# Mutating a minibinder against a Psychrobacter 4'-phosphopantetheinyl transferase

The target was a 4'-phosphopantetheinyl transferase family protein from Psychrobacter.

Target sequence: MKLTDRYVQTMQNLKLSRIQYTQLDATTWCATADVSSMAQPTHAHHLSPFLTPRVPATPHSSNANKYNPLIDLSNIAWQYVAEQQPVSAHKDAQNKRQQQRVGVRLLLQQLLLTLDIDDTLDESQFPYQLSEHRYYVCFSHSGDRSHSKVAVAISYRRAVGIDIETHDVEWHVAQRFYHSDEISKLNLLPAANRPLASKLLWQVKESFIKVHQYTLAQGLGMNYAPVISDLDIESNSAAIGFSEHPESGYQIVFSPTQQVIIVF

Starting binder sequence: MKIKVNFKNMNKEKAEEVLQEVDKRLSEIKSEDDVYMLEDILAELKAKKVLSEAQEITLKSLKEFLIRYLKHLDGD

Predicted complex (target, then binder):
Amino acid sequence: MKLTDRYVQTMQNLKLSRIQYTQLDATTWCATADVSSMAQPTHAHHLSPFLTPRVPATPHSSNANKYNPLIDLSNIAWQYVAEQQPVSAHKDAQNKRQQQRVGVRLLLQQLLLTLDIDDTLDESQFPYQLSEHRYYVCFSHSGDRSHSKVAVAISYRRAVGIDIETHDVEWHVAQRFYHSDEISKLNLLPAANRPLASKLLWQVKESFIKVHQYTLAQGLGMNYAPVISDLDIESNSAAIGFSEHPESGYQIVFSPTQQVIIVF
Amino acid sequence: MKIKVNFKNMNKEKAEEVLQEVDKRLSEIKSEDDVYMLEDILAELKAKKVLSEAQEITLKSLKEFLIRYLKHLDGD
Repeated sequence: MKLTDRYVQTMQNLKLSRIQYTQLDATTWCATADVSSMAQPTHAHHLSPFLTPRVPATPHSSNANKYNPLIDLSNIAWQYVAEQQPVSAHKDAQNKRQQQRVGVRLLLQQLLLTLDIDDTLDESQFPYQLSEHRYYVCFSHSGDRSHSKVAVAISYRRAVGIDIETHDVEWHVAQRFYHSDEISKLNLLPAANRPLASKLLWQVKESFIKVHQYTLAQGLGMNYAPVISDLDIESNSAAIGFSEHPESGYQIVFSPTQQVIIVF
Repeated sequence: MKIKVNFKNMNKEKAEEVLQEVDKRLSEIKSEDDVYMLEDILAELKAKKVLSEAQEITLKSLKEFLIRYLKHLDGD
């Protein structure tokens, strides 16, 4: 798999900002950040319509193999990372998603550095884990054309899920895809609260999908109705015990300022 | 994923068949190319301007699901 090639090609033009770290328990952390391009669009579209991705034999770093696997990938020199072409709307979406995929990996690097964890990501299997230690890793990203948010969670020896979402789930979307018991519970909420509650429920489902490797359709159809009454949309942070379902033993944490749900 | 849709002489009955086929295929998505194919089908269907009000709501729901599906595909 050539994920390393696309990953390295993108990184030199990305910058993380507003990085926020949160410790959830003794062995579980998450981080969130904004992603932006360091280089503004120029006439580079005219200069490299045939941009060839560079593939380094090893990532450029000052001392990668000698000091630890916490390689500062932001120092890798690339002439041109992926460029936006006006060929199709799907190309723009692919470029944006590639930036977000690189962004979550850069954020993991920063989190590991901050925690003094000497390890690297193993992308060979899902759920993701660090190569040398028994940390599970989960990524998420959200945003539109001009503004992307990225998130990562890690947990020692325990599966972890995270989902960041910047937009509400509209009622007609929830009605189409959620379990009927969930819809019944959501209908009991004030109508003004339903879009946010539907979003939070989507985030719970997505987080468990990533923990258990469900398909999106399977995970959305799972019944999390018991959680709905416990979603406190006015709280800045809440831990919710989830003891009534096959997901017992997991906690659900909601951080409204980071716009994330974490399950661990 | 392979899906064929005939957009010639589109009407509300044919549009319903297309919407149901897209909906069925949501469980078969395996790549972002599958998502883009379904999005393109929905966009062309909408451009025919034959949809009922209920069909417009269905189309909007499928589009919103597909946008979120792209996020889901990104290495999760």

All structures and binding effects described here were computed, and would need confirming by experiment.

## Trial 1: T58S, L62E

This pair was predicted to be harmful relative to the starting design, which remained the running best. In the binder's third helix, Glu62 replaced leucine's packing against target Arg176 with a salt bridge, while Ser58, like threonine, only grazed that arginine. Binder Phe65 lost its packing on target Leu216 and Leu220, which may have cost more than the new charge pair returned.

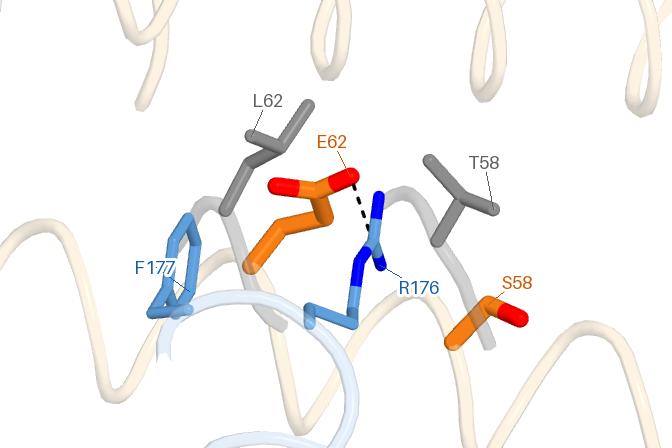
L62E and T58S near target Arg176 and Phe177, with old side chains in gray, new ones in orange and target residues in blue. Only one of the repeated predictions is pictured each time, with dashes for its possible hydrogen bonds; the text counts only contacts that most of the models share.

## Trial 2: Y36N, S61N, E64R, F65R

Computed binding went down sharply, and the mutations were dropped. The variant could not be placed reliably on the target. Previously, binder Tyr36 had rested on target His90 and Gln94, Glu64 on Val173, and Phe65 on Phe177, Leu216 and Leu220; Ser61 had made only glancing contact. Putting a charge into Phe65's hydrophobic site was a plausible cause, though not an isolated one.

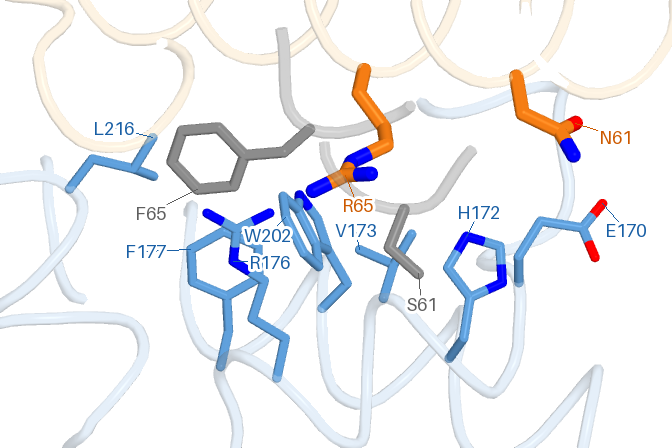
F65R and S61N with target residues including His172, Phe177 and Leu216.

## Trial 3: D23E, E32R, Y69A

Together these were predicted to be neutral, and the running best stood. Glu23, in the binder's first helix, kept the salt bridge to target Arg176 and added packing. Arg32, in the second helix, gave up glutamate's hydrogen bond to target Gln94 and salt bridge to Arg97, instead lying against Arg97 despite their like charges. Ala69 hardly reached target Leu216, where tyrosine had packed. The contacts did not explain why these losses were tolerated.

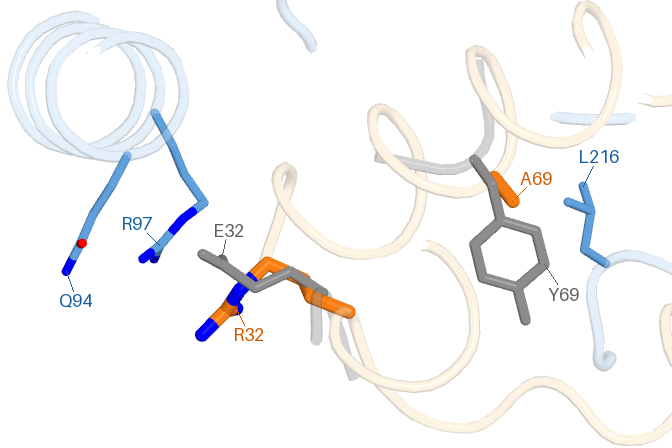
E32R and Y69A with target Gln94, Arg97 and Leu216.

## Trial 4: E32W, K60Y, K71L

Predicted affinity was much lower, so none was kept. Binder Lys71 had packed on target His141, formed salt bridges with Asp163 and Glu165, and hydrogen-bonded to the Ile164 backbone. Leucine, uncharged and shorter, did none of this, probably a major loss. Binder Trp32 replaced polar bonds to target Gln94 and Arg97 with packing, while Tyr60 stayed against target His172 and gained a hydrogen bond to Glu170.

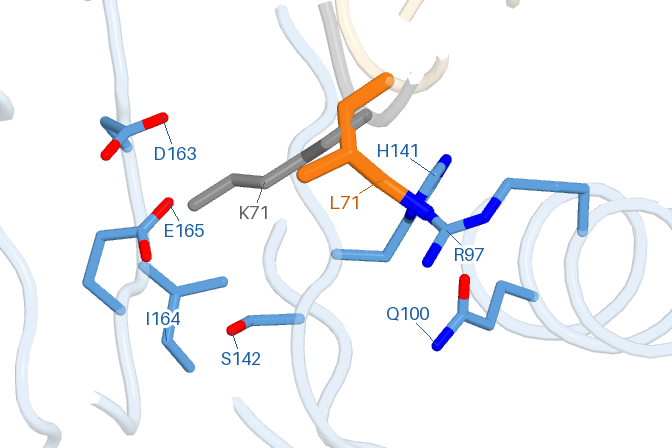
K71L with target residues including His141, Asp163 and Glu165.

## Trial 5: L26M, L62H, D74I

The combination was predicted to be strongly deleterious and was discarded. Near the end of the binder's third helix, Asp74 had paired with target Arg97, packed on Arg101 and hydrogen-bonded to His141. Isoleucine only leaned on Arg97, suggesting that this basic patch preferred a carboxylate. Binder Met26 also lost leucine's packing on target Phe177, and His62 exchanged packing on target Arg176 for a hydrogen bond.

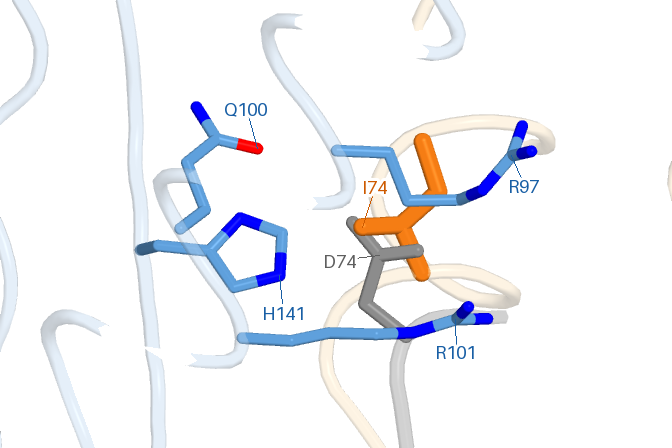
D74I with target Arg97, Gln100, Arg101 and His141.

## Trial 6: D23S, E32V, F65N

These mutations were predicted to be very harmful, leaving the running best unchanged. No dependable binding pose emerged. They removed the acids that had paired with target Arg176 and Arg97, and put a small polar amide where binder Phe65 had met target Phe177, Leu216 and Leu220. Any of these losses could have contributed.

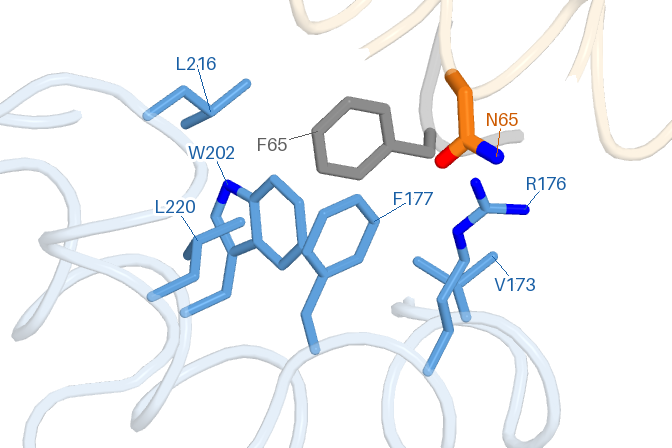
F65N with target residues including Phe177, Leu216 and Leu220.

## Trial 7: Y69Q, K71R

Computed binding went up, and this variant became the running best. Binder Gln69 packed on target Leu216 as tyrosine had. Arg71 retained the packing on target His141 and the salt bridge to Glu165, though not lysine's bonds to Asp163 and Ile164. Nearby, binder Phe65 gained packing on target Ala217, and His72 on Ile209. The third helix may have seated more snugly, but neither mutation could be credited alone.

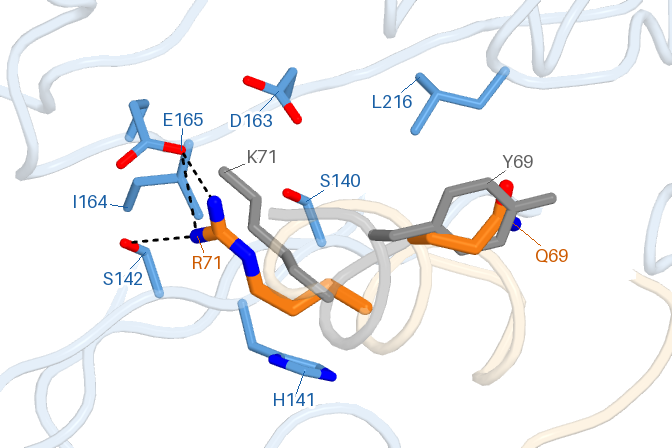
K71R and Y69Q with target residues including His141, Glu165 and Leu216.

## Trial 8: E39Q, Q69F

Predicted affinity was far lower, and the pair was set aside. In the binder's second helix, Gln39 largely lost glutamate's contact with target His90. Phe69 still packed on target Leu216, but binder Phe65 no longer met Ala217. A ring at position 69 may have hindered close seating, although these modest changes did not account for so large a drop.

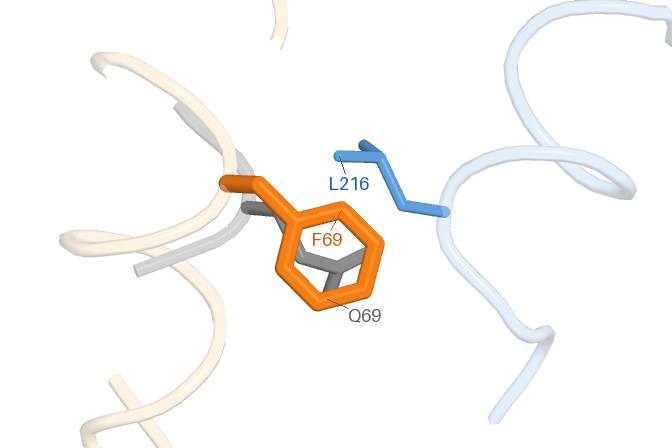
Q69F beside target Leu216.

## Trial 9: E32L, F65V, L70F

This set was predicted to be highly deleterious and was not carried forward. Its position on the target was too uncertain to read contacts from. Leu32 could not supply glutamate's salt bridge to target Arg97, and Phe70 added bulk where leucine had touched that same arginine. Binder Val65, although hydrophobic, was probably too small to span the surface phenylalanine had covered.

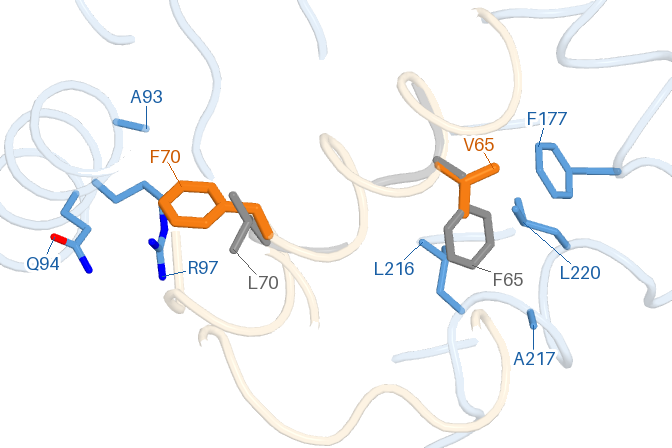
F65V and L70F, with the variant laid onto the earlier design's pose, near target residues including Arg97, Phe177 and Leu216.

## Trial 10: T58E, G75D, D76Q

The mutations were predicted to be beneficial, and all entered the running best. Binder Glu58 formed a salt bridge with target Arg176, which threonine had only brushed. Where glycine had offered little, Asp75 packed on target Phe139 and Lys210 and paired with the lysine's charge. The binder's terminal residue, now Gln76, moved from target Phe139, His141 and Lys210 to pack on Phe126 and make a backbone hydrogen bond with Tyr128. Better anchoring of the C-terminus may have helped.

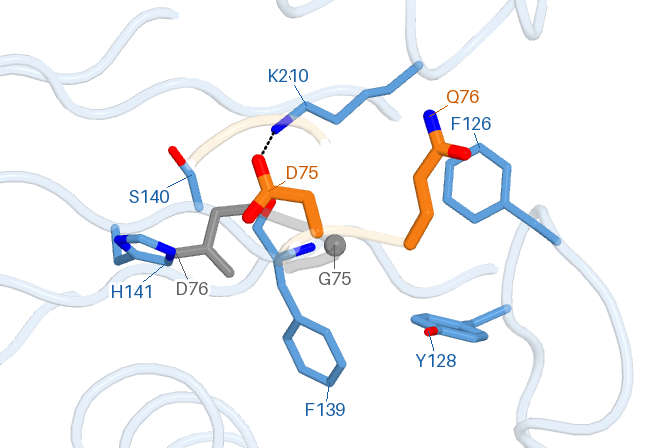
D76Q and G75D, with the old binder laid onto the new pose, near target residues including Phe126, Tyr128 and Lys210.

## Trial 11: S27P, K48Q, E58T, D75G

Computed binding went down, so the running best was retained. Binder Gly75 gave up the contacts with target Phe139 and Lys210, and binder Arg68, Arg71 and Asp74 lost hydrogen bonds, consistent with a looser helix end. Thr58 traded the salt bridge to target Arg176 for a hydrogen bond and packing. Binder Pro27 gained packing on target Ala217, and position 48 had no lasting contact either way.

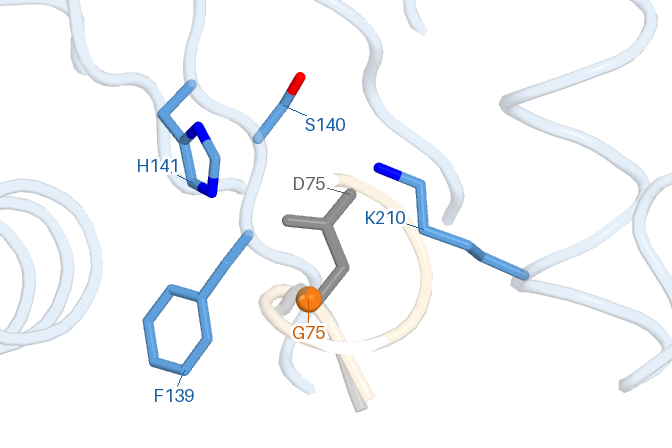
D75G with target Phe139, Ser140, His141 and Lys210.

## Trial 12: R68N, R71K, Q76Y

These changes were predicted to be harmful and were rejected. Binder Asn68 still touched target Trp202 but lost arginine's salt bridge to Glu165 and hydrogen bond to the Asp168 backbone. Lys71 paired with target Asp163 instead of Glu165 and lost the hydrogen bond to Ser142. Tyr76 kept glutamine's contacts, so leaving target Glu165 without its arginine partners seemed the likelier cause.

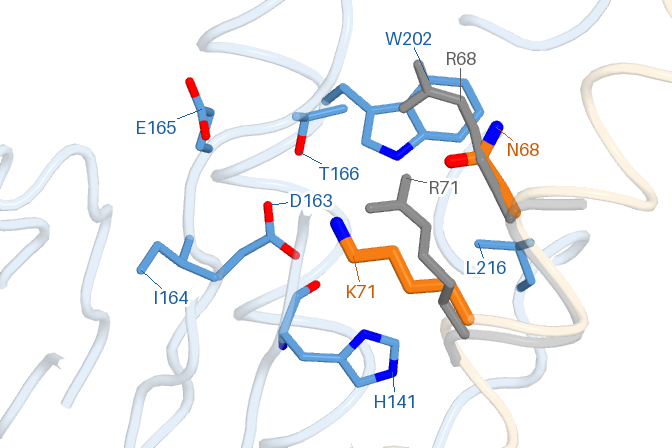
R71K and R68N with target residues including Asp163, Glu165 and Trp202.

## Trial 13: I3M, D23H, E32D, E58T

Predicted affinity was higher, making this the new running best. Binder His23 replaced a salt bridge to target Arg176 with a hydrogen bond and packed on both Arg176 and Phe177. Thr58 likewise exchanged its salt bridge to Arg176 for a hydrogen bond and packing. The shorter Asp32 preserved the pairing with target Arg97, and Met3 had no persistent contact. Closer packing around Arg176 may have mattered, but E58T had also been part of the decline in trial 11.

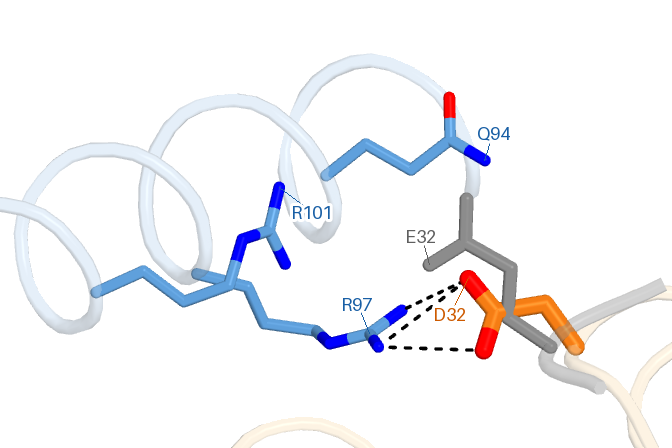
E32D with target Gln94, Arg97 and Arg101.

## Trial 14: D32E, R68I

Computed binding went down steeply, and neither mutation was adopted. Binder Glu32 maintained the salt bridge to target Arg97. Ile68 packed on target Trp202 and Leu216 but could not replace arginine's bonds to Glu165 and the Asp168 backbone, and binder Asp74 lost contact with target His141. Hydrophobic packing appeared to be a poor substitute for the polar reach of Arg68.

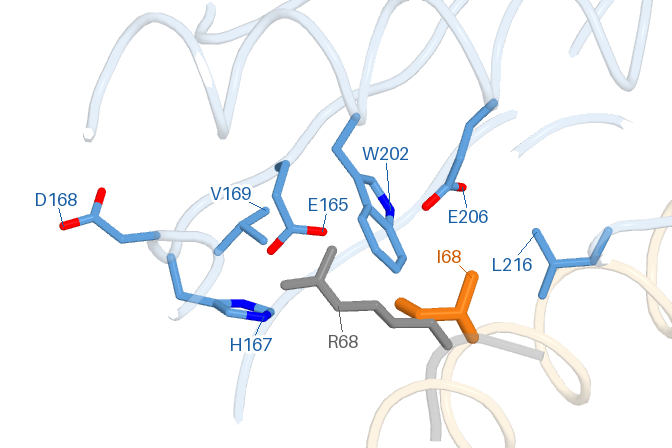
R68I with target residues including Glu165, Asp168, Trp202 and Leu216.

## Trial 15: D32S, Y36E, D40Y, L70F

The set was predicted to be deleterious, and the running best held. Binder Ser32 lost the salt bridge to target Arg97, and Glu36 lost tyrosine's packing on target His90 and hydrogen bonds to Gln94 and Arg97. Tyr40, replacing an aspartate with no stable contact, reached target Val81, while Phe70 packed on Arg97 as leucine had. The second helix seemed to have surrendered more than it gained.

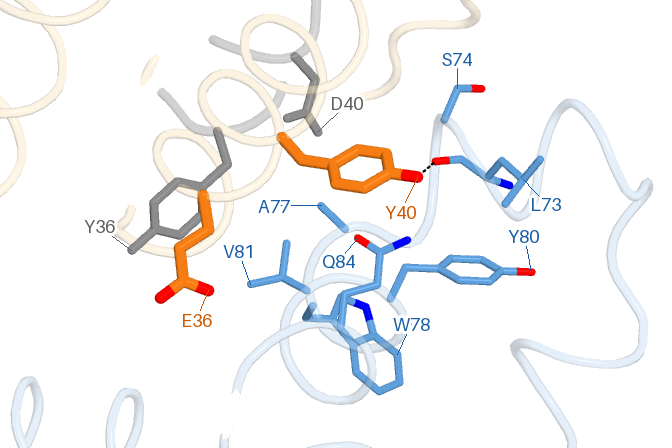
Y36E and D40Y with target residues including Ala77, Trp78 and Val81.

## Trial 16: Y36A, T58E, D75H

Predicted affinity was lower, and the variant was left behind. Binder Ala36 kept none of tyrosine's contacts. His75 packed along target Phe139, Ser140 and His141 but forfeited aspartate's salt bridge to Lys210. Glu58 restored a salt bridge to target Arg176, which evidently did not make up for the other changes.

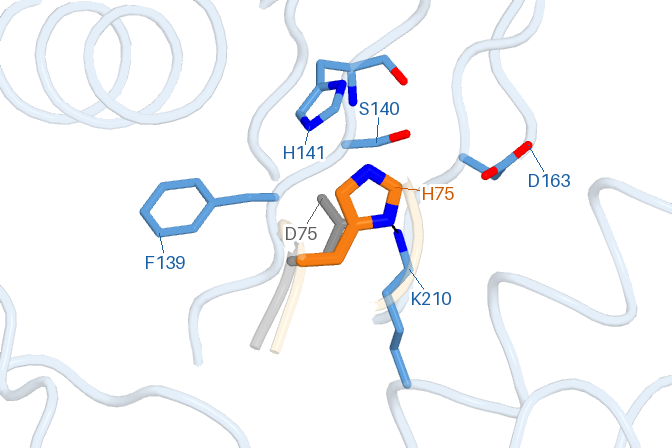
D75H with target residues including Phe139, His141 and Lys210.

## Trial 17: D32E, F65Y, R68K, Q76K

Though mostly conservative, these mutations were predicted to be harmful and were not kept. Binder Tyr65 held most of phenylalanine's packing and hydrogen-bonded to the target Ala217 backbone. Lys68 retained target Glu165 and Trp202 but missed the Asp168 backbone, while Glu32 and Lys76 preserved their predecessors' contacts. Binder His72 lost a hydrogen bond to target Glu206. The missing hydrogen bonds, or the cost of burying a hydroxyl, could have explained the decline.

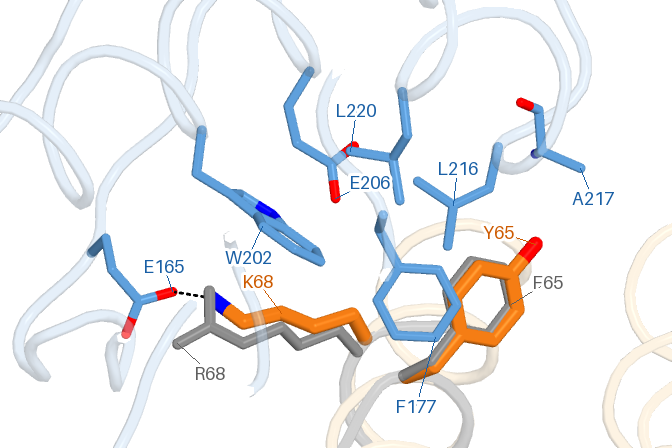
F65Y and R68K with target residues including Glu165, Phe177, Trp202 and Ala217.

## The overall best design

The best design came from trial 13 and carried I3M, D23H, E32D, Y69Q, K71R, G75D and D76Q. Its predicted affinity was much higher than that of the start, and its interface was modelled with confidence.

Final binder sequence: MKMKVNFKNMNKEKAEEVLQEVHKRLSEIKSDDDVYMLEDILAELKAKKVLSEAQEITLKSLKEFLIRQLRHLDDQ

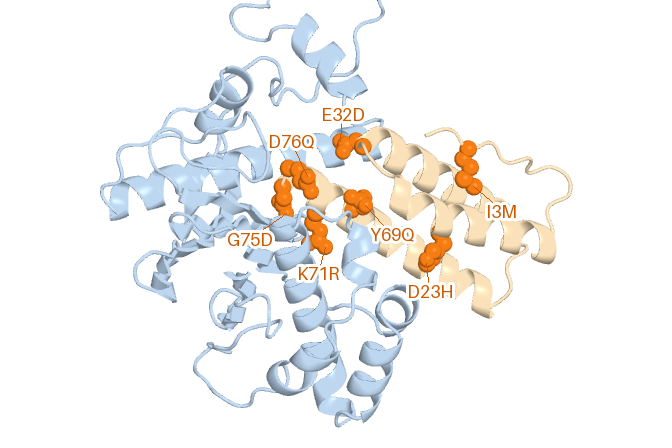
The whole final complex, with the target in pale blue, the binder in pale orange and side chains that differ from the start as orange spheres.

## What the target wants from a binder

The predictions favored an interface carried mainly by the binder's third helix. Phe65 covered the hydrophobic patch of target Phe177, Leu216, Ala217 and Leu220. Arg68 and Arg71 paired with target Glu165 and hydrogen-bonded to its surroundings. Asp74 met target Arg97 and Arg101, and Asp75 met Lys210. Supporting these were binder Tyr36 against target His90, Gln94 and Arg97, and His23 and Thr58 around target Arg176. The favored design also had glutamine at 69 and an acid at 32, although one variant with Arg32 was tolerated.

The predictions argued against small or charged residues at binder position 65, hydrophobic replacements at 68, 71 and 74, and giving up Tyr36 or Asp75. Extra salt bridges to target Arg176 brought no consistent benefit. Because every trial combined mutations, these preferences remained inferences about individual positions.